A binder for RNA polymerase subunit sigma-24 from Oscillochloridaceae has to solve a problem of mixed chemistry. The site is largely helical, with leucine, valine, proline and aromatic side chains lying among polar and charged ones, and the greasy surface must be covered without stranding its polar neighbours. All structures and binding outcomes described here were computed, and none was measured in an experiment.

Target sequence: MTALPPPSDLVRRAMEADPQALTELYKYFAPRVYRYVYMRVGDVDLAQDIQSEVFVRMLESIHTYEDRGWSISSWIYRIAQARTIDIMRGKRRRQWIDLEEEQILADGPEEALLAELEHHVLRKAMKHLCEPQQRVILLRHVYGLSIEETARQMGRNVGSVKALQHRALTRLSLLMQVELGEHTT

Starting minibinder, 63 residues: PTKAELLENFDTVIYLFINYKRGDKTVTKARVLDAINYSIGQAEEAGDTSLASFLKAFRRKVE

Predicted structure:
Amino acid sequence: MTALPPPSDLVRRAMEADPQALTELYKYFAPRVYRYVYMRVGDVDLAQDIQSEVFVRMLESIHTYEDRGWSISSWIYRIAQARTIDIMRGKRRRQWIDLEEEQILADGPEEALLAELEHHVLRKAMKHLCEPQQRVILLRHVYGLSIEETARQMGRNVGSVKALQHRALTRLSLLMQVELGEHTT
Amino acid sequence: PTKAELLENFDTVIYLFINYKRGDKTVTKARVLDAINYSIGQAEEAGDTSLASFLKAFRRKVE
Repeated sequence: MTALPPPSDLVRRAMEADPQALTELYKYFAPRVYRYVYMRVGDVDLAQDIQSEVFVRMLESIHTYEDRGWSISSWIYRIAQARTIDIMRGKRRRQWIDLEEEQILADGPEEALLAELEHHVLRKAMKHLCEPQQRVILLRHVYGLSIEETARQMGRNVGSVKALQHRALTRLSLLMQVELGEHTT
Repeated sequence: PTKAELLENFDTVIYLFINYKRGDKTVTKARVLDAINYSIGQAEEAGDTSLASFLKAFRRKVE
């Protein structure tokens, strides 16, 4: 994940409803929103649907966005989180009818197939982390918030987030090693 | 359709929607929906299922 975050000028133009700026935000955030939602719901089609709804909400609401300590990345994340929670709440009332486990080996370009396998392996490993560790990985590495944005989102100071992240990554590394070993033997 | 054409279609949908919501009387609801439907068809033809899904969700909000 080496793409540069949206520059401040692009965000400003999007707040002024510049269509090209809004399109660039879509291109930057669409994969990030998808990854986050997929890690939460584990269903490709549902994750794509929620992703689409997040961006519809962005278009409707971007004119009200104010940089009062919440970056555009954090603002879009909160929309994604809210929509994901709403959907998951509904599914909890129905016993697994909609939770058929999908195989992640997609028929498509090799790059897309490798990305889906990586997401599946990561999701399996994530289930073994405690909730705060899951959250820091989701915010920092799946969605892509900065350490400062993550700290604000979690209600923790930066030092606390760094320590939590370090412990989470250490455990995740061991868990991923086990998962990859099972596939490489 | 090319990736550039899909982006141009997407830009057009966004432009029309914004002007429709701002009260530009030259942009009707029907004109916005026509642009969305055209963009959906082009995205589907190109195999861009993510863009197509977004546009379908967006269409529901305009309708």

The binder presented helix 1 to target P19, L22, T23, Y26 and L59, and helix 3 to target Y26, S52, F55, V56 and L59. Each mutant was made from, and compared with, the best design so far. Substitutions always refer to the binder.

## Mutant 1: F10Y+R22L

In helix 1, F10 rested on target T23 and Y26, while R22 grazed target A17. The sequence containing F10Y+R22L was predicted to bind more loosely. No reliable complex emerged, so a penalty for burying the added hydroxyl is only a possibility.

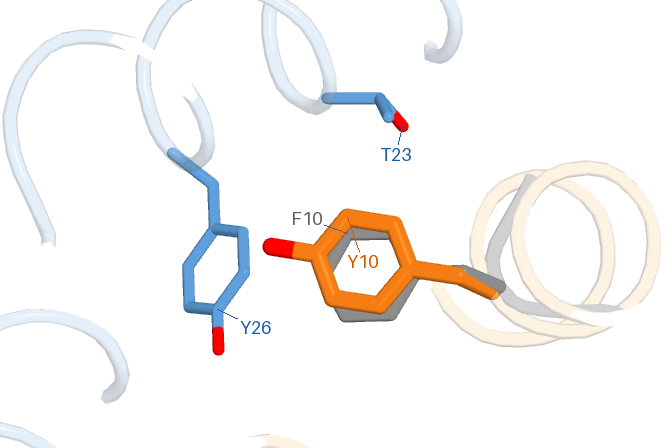
F10Y laid onto the earlier pose, with the old side chain gray, the new one orange, and target T23 and Y26 blue. Here and below, any dashes link polar atoms that lie close in one sampled model; the description keeps to bonds found in a majority of the models.

## Mutant 2: F10W+I18F+K61R

Three side chains were enlarged: F10 on target T23 and Y26, I18 on target L22, and K61, in helix 3, on target V56. By prediction, this variant probably bound worse. Its placement was uncertain, although the added bulk may have crowded the interface.

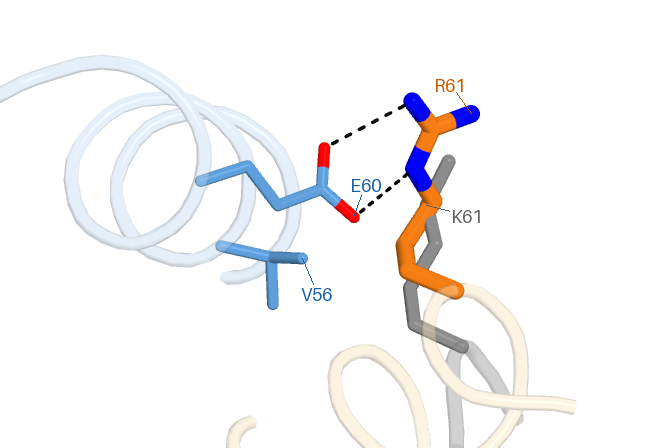
K61R beside target V56 and E60.

## Mutant 3: R22K+R60M

Binder R22 and R60 made only glancing contact with target A17 and D49, respectively. Prediction placed R22K+R60M about level with the starting design, which was kept. Neither replacement held a steady contact, suggesting that these peripheral arginines contributed little.

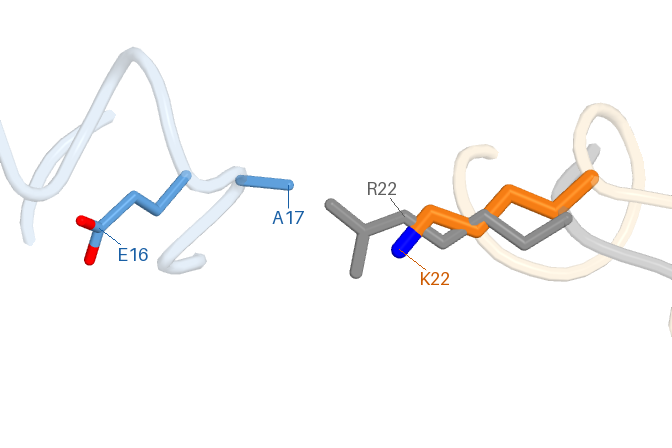
R22K near target E16 and A17.

## Mutant 4: S53R+F54E+R60K

In helix 3, F54 lay against target Y26, S52 and F55, R60 brushed target D49, and S53 had no lasting partner. The predicted verdict was little difference, and the substitutions were not retained.

E54 hydrogen-bonded to target Y26, R53 met target Q48, and K60 stayed free. Binder L7 also settled on target K27, and A57 and F58 gained backbone hydrogen bonds to target S52. These additions may have offset the loss of the aromatic ring.

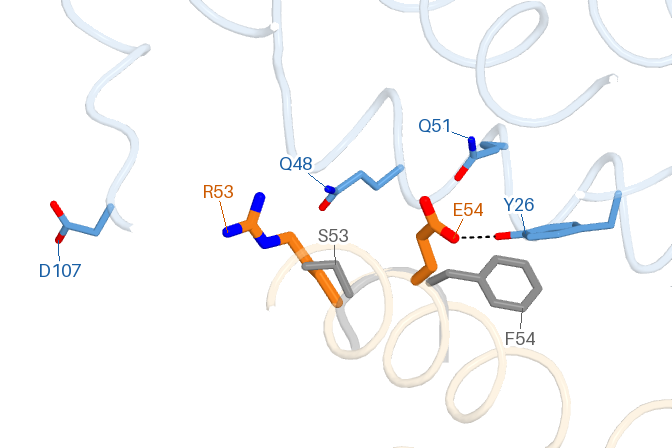
F54E and S53R near target Y26, Q48 and Q51, with the old binder laid onto the new pose.

## Mutant 5: R22G+F58Y

F58 in helix 3 covered target V56 and L59, whereas R22 only skimmed target A17. Introducing R22G+F58Y was expected to weaken binding. The complex could not be modelled with confidence, but a hydroxyl may suit that aliphatic patch poorly, and glycine could have loosened helix 1.

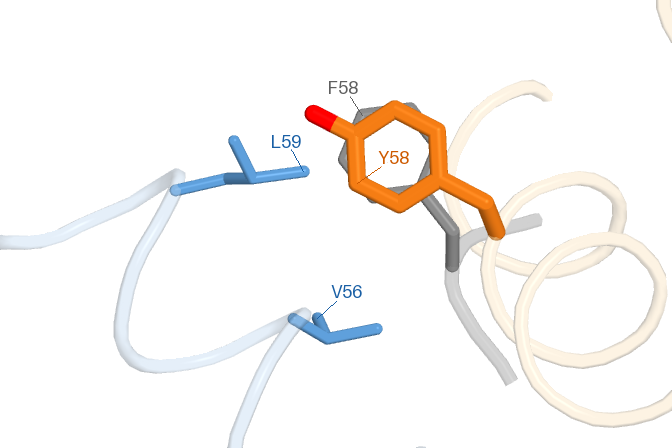
F58Y beside target V56 and L59.

## Mutant 6: L7Q+S50L

L7 in helix 1 lightly touched target T23 and K27, and S50 in helix 3 had no steady contact. The prediction for L7Q+S50L was greatly reduced binding. No dependable pose was found, and the sparse original contacts did not explain so large a loss.

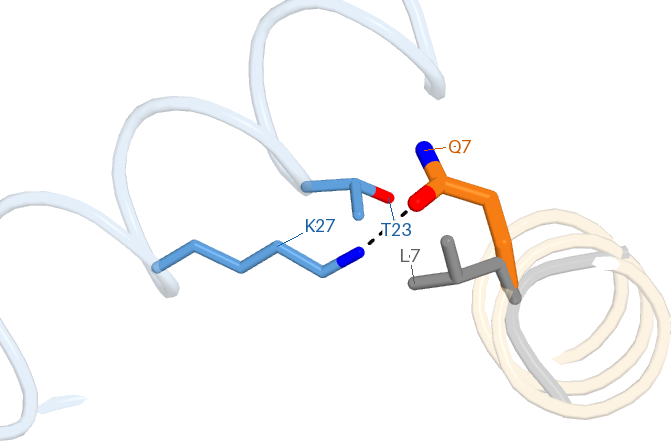
L7Q near target T23 and K27.

## Mutant 7: I14F+A57Y

I14 in helix 1 sat among target P19, L22 and L59, while A57 in helix 3 just reached target S52. The sequence containing I14F+A57Y was computed to bind more loosely. Its contacts were unresolved, though either new ring may have needed more room than was available.

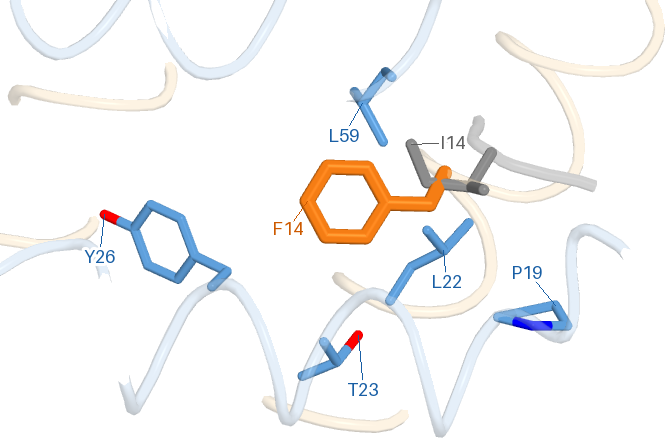
I14F among target P19, L22, T23, Y26 and L59.

## Mutant 8: Y15L+K61P

Y15 in helix 1 leaned on target P19, and K61 on target V56. The Y15L+K61P variant probably bound far worse, according to the prediction, which gave no settled arrangement. Aromatic rings often stack well on proline, so leucine may have been a poorer partner for target P19. The new proline could also have distorted the end of helix 3.

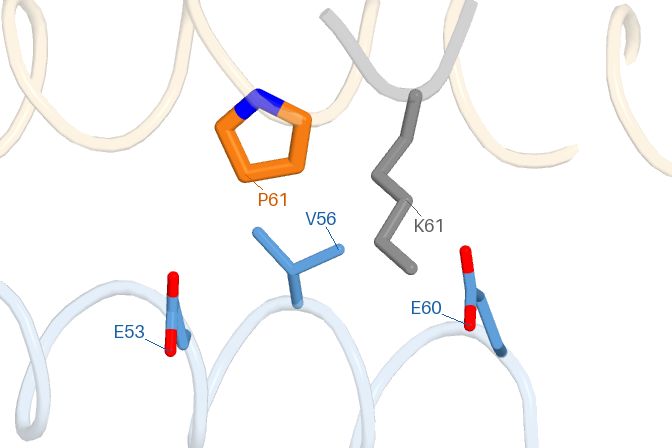
K61P near target E53, V56 and E60.

## Mutant 9: F10M+S50V+F54I

Binder F10 and F54 both touched target Y26, with F10 also meeting target T23 and F54 meeting target S52 and F55. S50 had no regular partner. Computation placed this mutant below the best design so far, without a trustworthy pose. Removing both rings may have left the surface around target Y26 poorly filled.

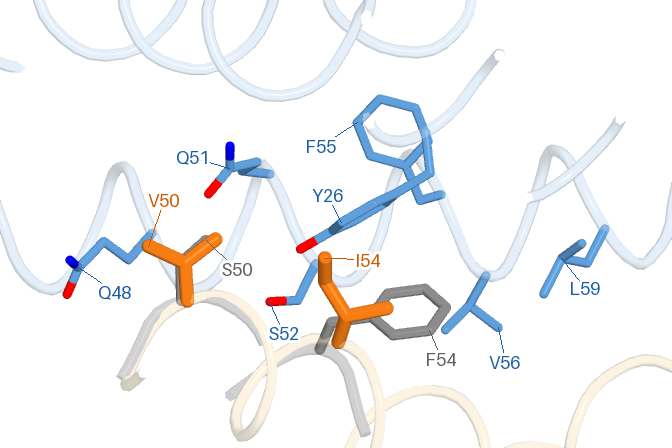
F54I and S50V laid onto the earlier pose, near target Y26, Q48, S52 and F55.

## Mutant 10: L51N+F58Q

In helix 3, L51 grazed target Y26 and F58 lay over target V56 and L59. The predicted verdict on L51N+F58Q was far worse binding. No clear complex formed, plausibly because amides are costly to bury on a greasy surface without hydrogen-bond partners.

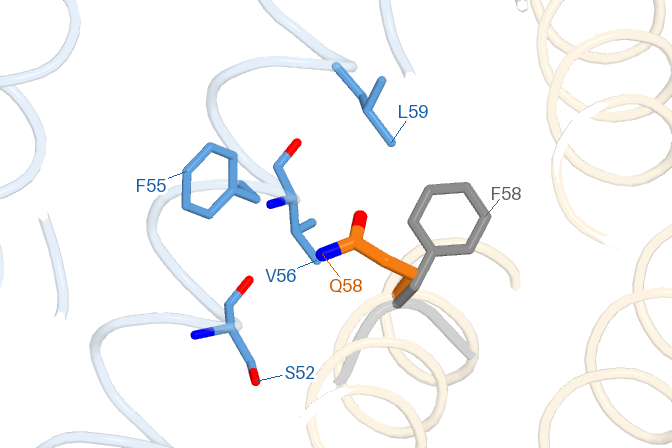
F58Q laid onto the earlier pose, beside target S52, F55, V56 and L59.

## Mutant 11: L7A+F58I

Two nonpolar side chains were made smaller: L7, at the edge of target T23 and K27, and F58, on target V56 and L59. Introducing L7A+F58I was expected to improve binding greatly, and this became the best design so far.

A7 only brushed target K27, and I58 kept the contact with target L59. Elsewhere, binder T49 hydrogen-bonded to target Q48, while S53 touched that glutamine and hydrogen-bonded to target S52. Smaller side chains may have let helix 3 seat more closely, although neither substitution was tested alone.

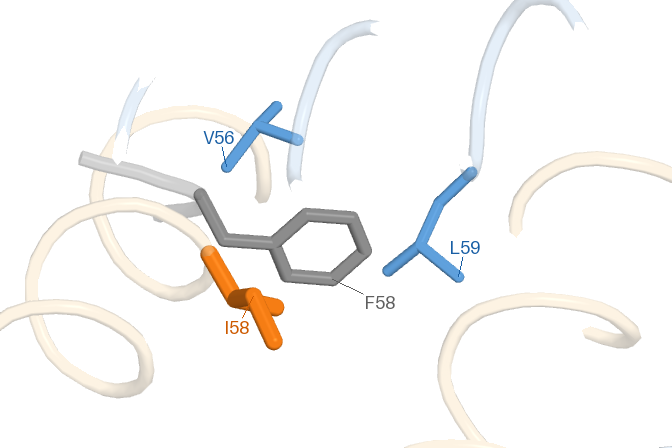
F58I beside target V56 and L59.

## Mutant 12: F17P+I18T

In helix 1 of the new design, F17 and I18 both contacted target L59, and I18 also met target L22. The prediction for F17P+I18T was sharply reduced binding, with no reliable geometry. Proline lacks the amide hydrogen that a helix needs and probably disturbed the backbone, while threonine offered less nonpolar surface.

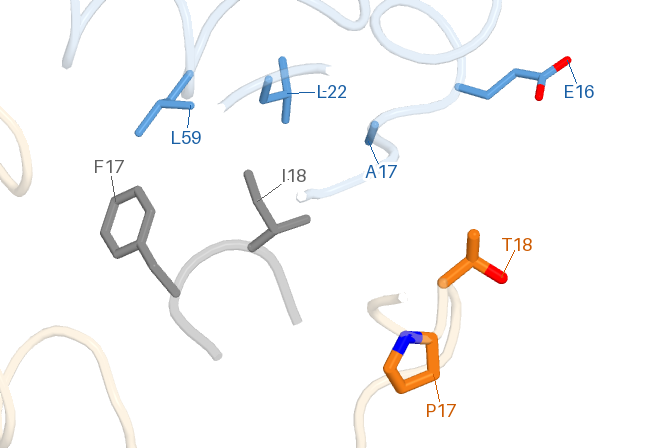
F17P and I18T laid onto the earlier pose, near target A17, L22 and L59.

## Mutant 13: L51I+S53Q+F54Y

L51 skimmed target Y26, S53 engaged target Q48 and S52, and F54 now spanned target Y26, S52, F55, V56 and L59. Prediction placed this mutant above the best design so far, and all three substitutions were carried forward.

Y54 kept most of the ring's packing and hydrogen-bonded to the backbone of target F55. I51 and Q53 made only light contacts. Binder I18 reached target A17 and K21 formed a salt bridge with target E60, while T49 lost its bond to target Q48. Adding a polar anchor while keeping the ring plausibly helped, but its share of the gain was not isolated.

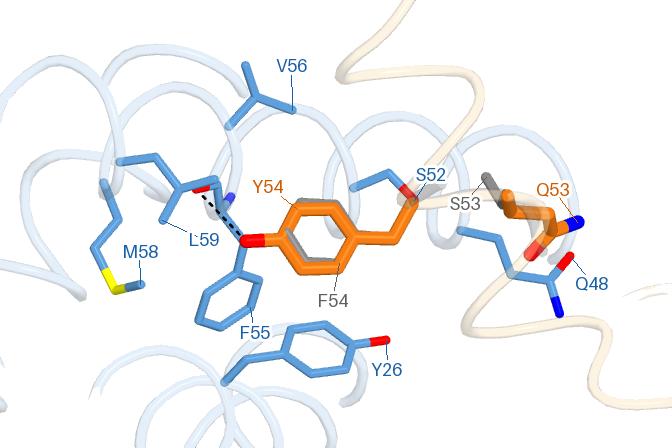
F54Y and S53Q with target Y26, Q48, S52, F55 and V56.

## Mutant 14: F10L+D11S

F10 now rested only on target T23. Its neighbour D11 hydrogen-bonded to that threonine and touched target P19 and Q20. The sequence containing F10L+D11S was predicted to bind more tightly and became the best design so far.

L10 reached both target T23 and Y26, and S11 kept the aspartate's contacts while adding a backbone hydrogen bond to target T23. Binder S50 gained hydrogen bonds to target Y26, and Y54 a backbone bond to target S52, although the K21 salt bridge and the contact of Y54 with target L59 disappeared. The more compact pair may have improved the fit of both helices.

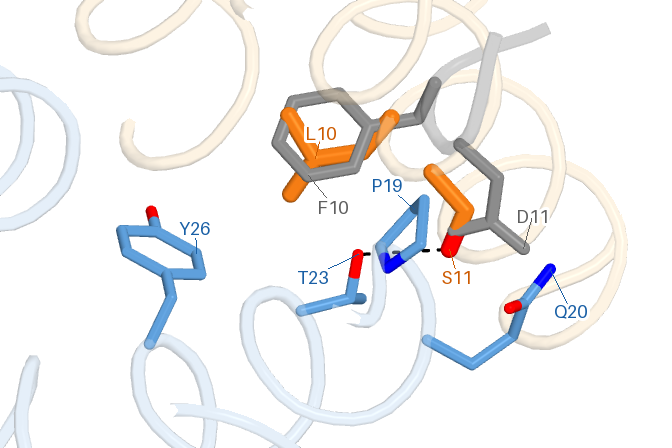
D11S and F10L with target P19, Q20, T23 and Y26.

## Mutant 15: S11F+Y15W

S11 hydrogen-bonded to target T23 and lay against target P19 and Q20, with Y15 on the same proline. By prediction, the S11F+Y15W variant probably bound far worse. It could not be placed confidently, but phenylalanine cannot replace a serine hydroxyl, and both larger side chains may have crowded target P19.

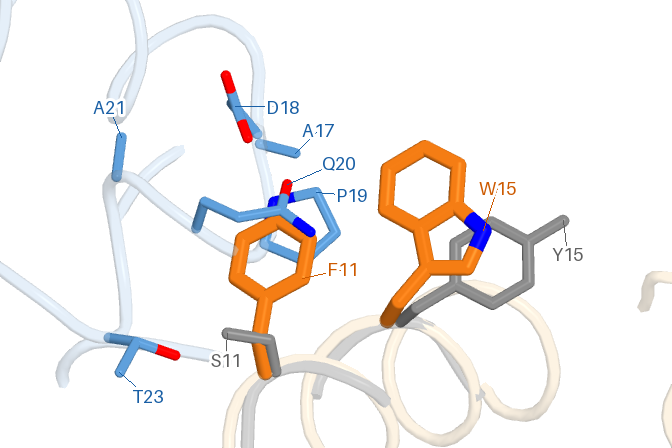
S11F and Y15W laid onto the earlier pose, near target P19, Q20 and T23.

## Mutant 16: L10H+I51A+Y54T

Binder L10, I51 and Y54 all pressed against target Y26, and Y54 also covered target F55 and V56. Computation placed this mutant far below the best design so far.

H10 hydrogen-bonded to target T23, and T54 to target Y26 and S52. However, A51 made no steady contact, position 54 lost target V56 and the bond to the target F55 backbone, and binder I58 left target L59. The new hydrogen bonds apparently did not repay the lost nonpolar packing.

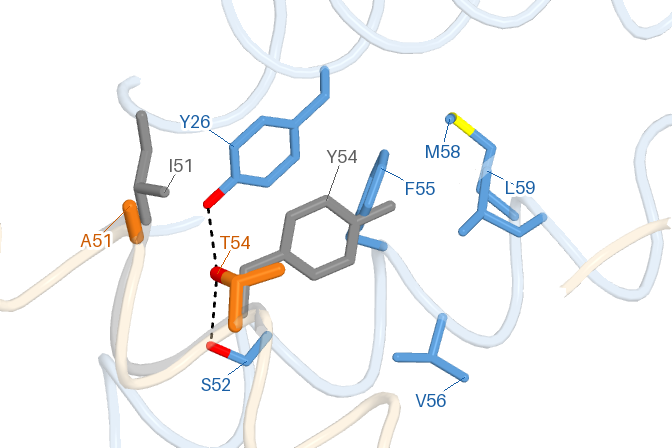
Y54T and I51A with target Y26, S52, F55 and V56.

## Mutant 17: L10K+A57V

L10 lay on target T23 and Y26, and A57 sat against target S52. The predicted verdict on L10K+A57V was far worse binding, with no credible pose. Lysine may have brought a charge into a sheltered position, while branched valine could have crowded target S52.

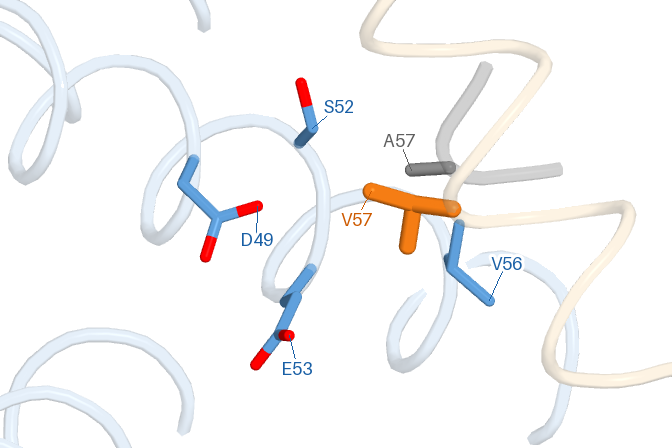
A57V near target D49, S52, E53 and V56.

## What the target favored

Mutant 14 was the best design overall and was predicted to bind far better than the start, with a confidently modelled interface. It carried L7A+F10L+D11S+L51I+S53Q+F54Y+F58I.

Final sequence: PTKAELAENLSTVIYLFINYKRGDKTVTKARVLDAINYSIGQAEEAGDTSIAQYLKAIRRKVE

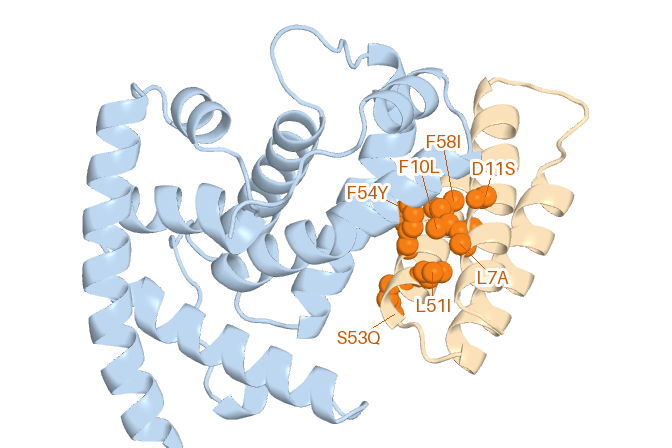
The final complex, with the target pale blue, the binder pale orange, and side chains that differ from the start as orange spheres.

On binder helix 1, the predictions favored leucine at position 10 against target T23 and Y26, and a small hydrogen-bonding residue at 11 beside target T23. Binder I14, Y15 and F17 supplied nonpolar cover for target P19, L22 and L59.

On helix 3, they favored tyrosine at 54, which both packed and bonded to the target F55 backbone, and a compact hydrophobic residue at 58 against target L59. Binder S50 and I51 held target Y26, Q53 and the small A57 met target S52, and K61 paired with target E60.

Because substitutions were always combined, the warnings are inferences. The predictions disfavored added bulk at binder positions 10, 11, 14 and 57, polar side chains at 10 and 58, and proline in either helix. Hydrogen bonds appeared most useful when they were added to a well-fitted nonpolar surface that remained intact.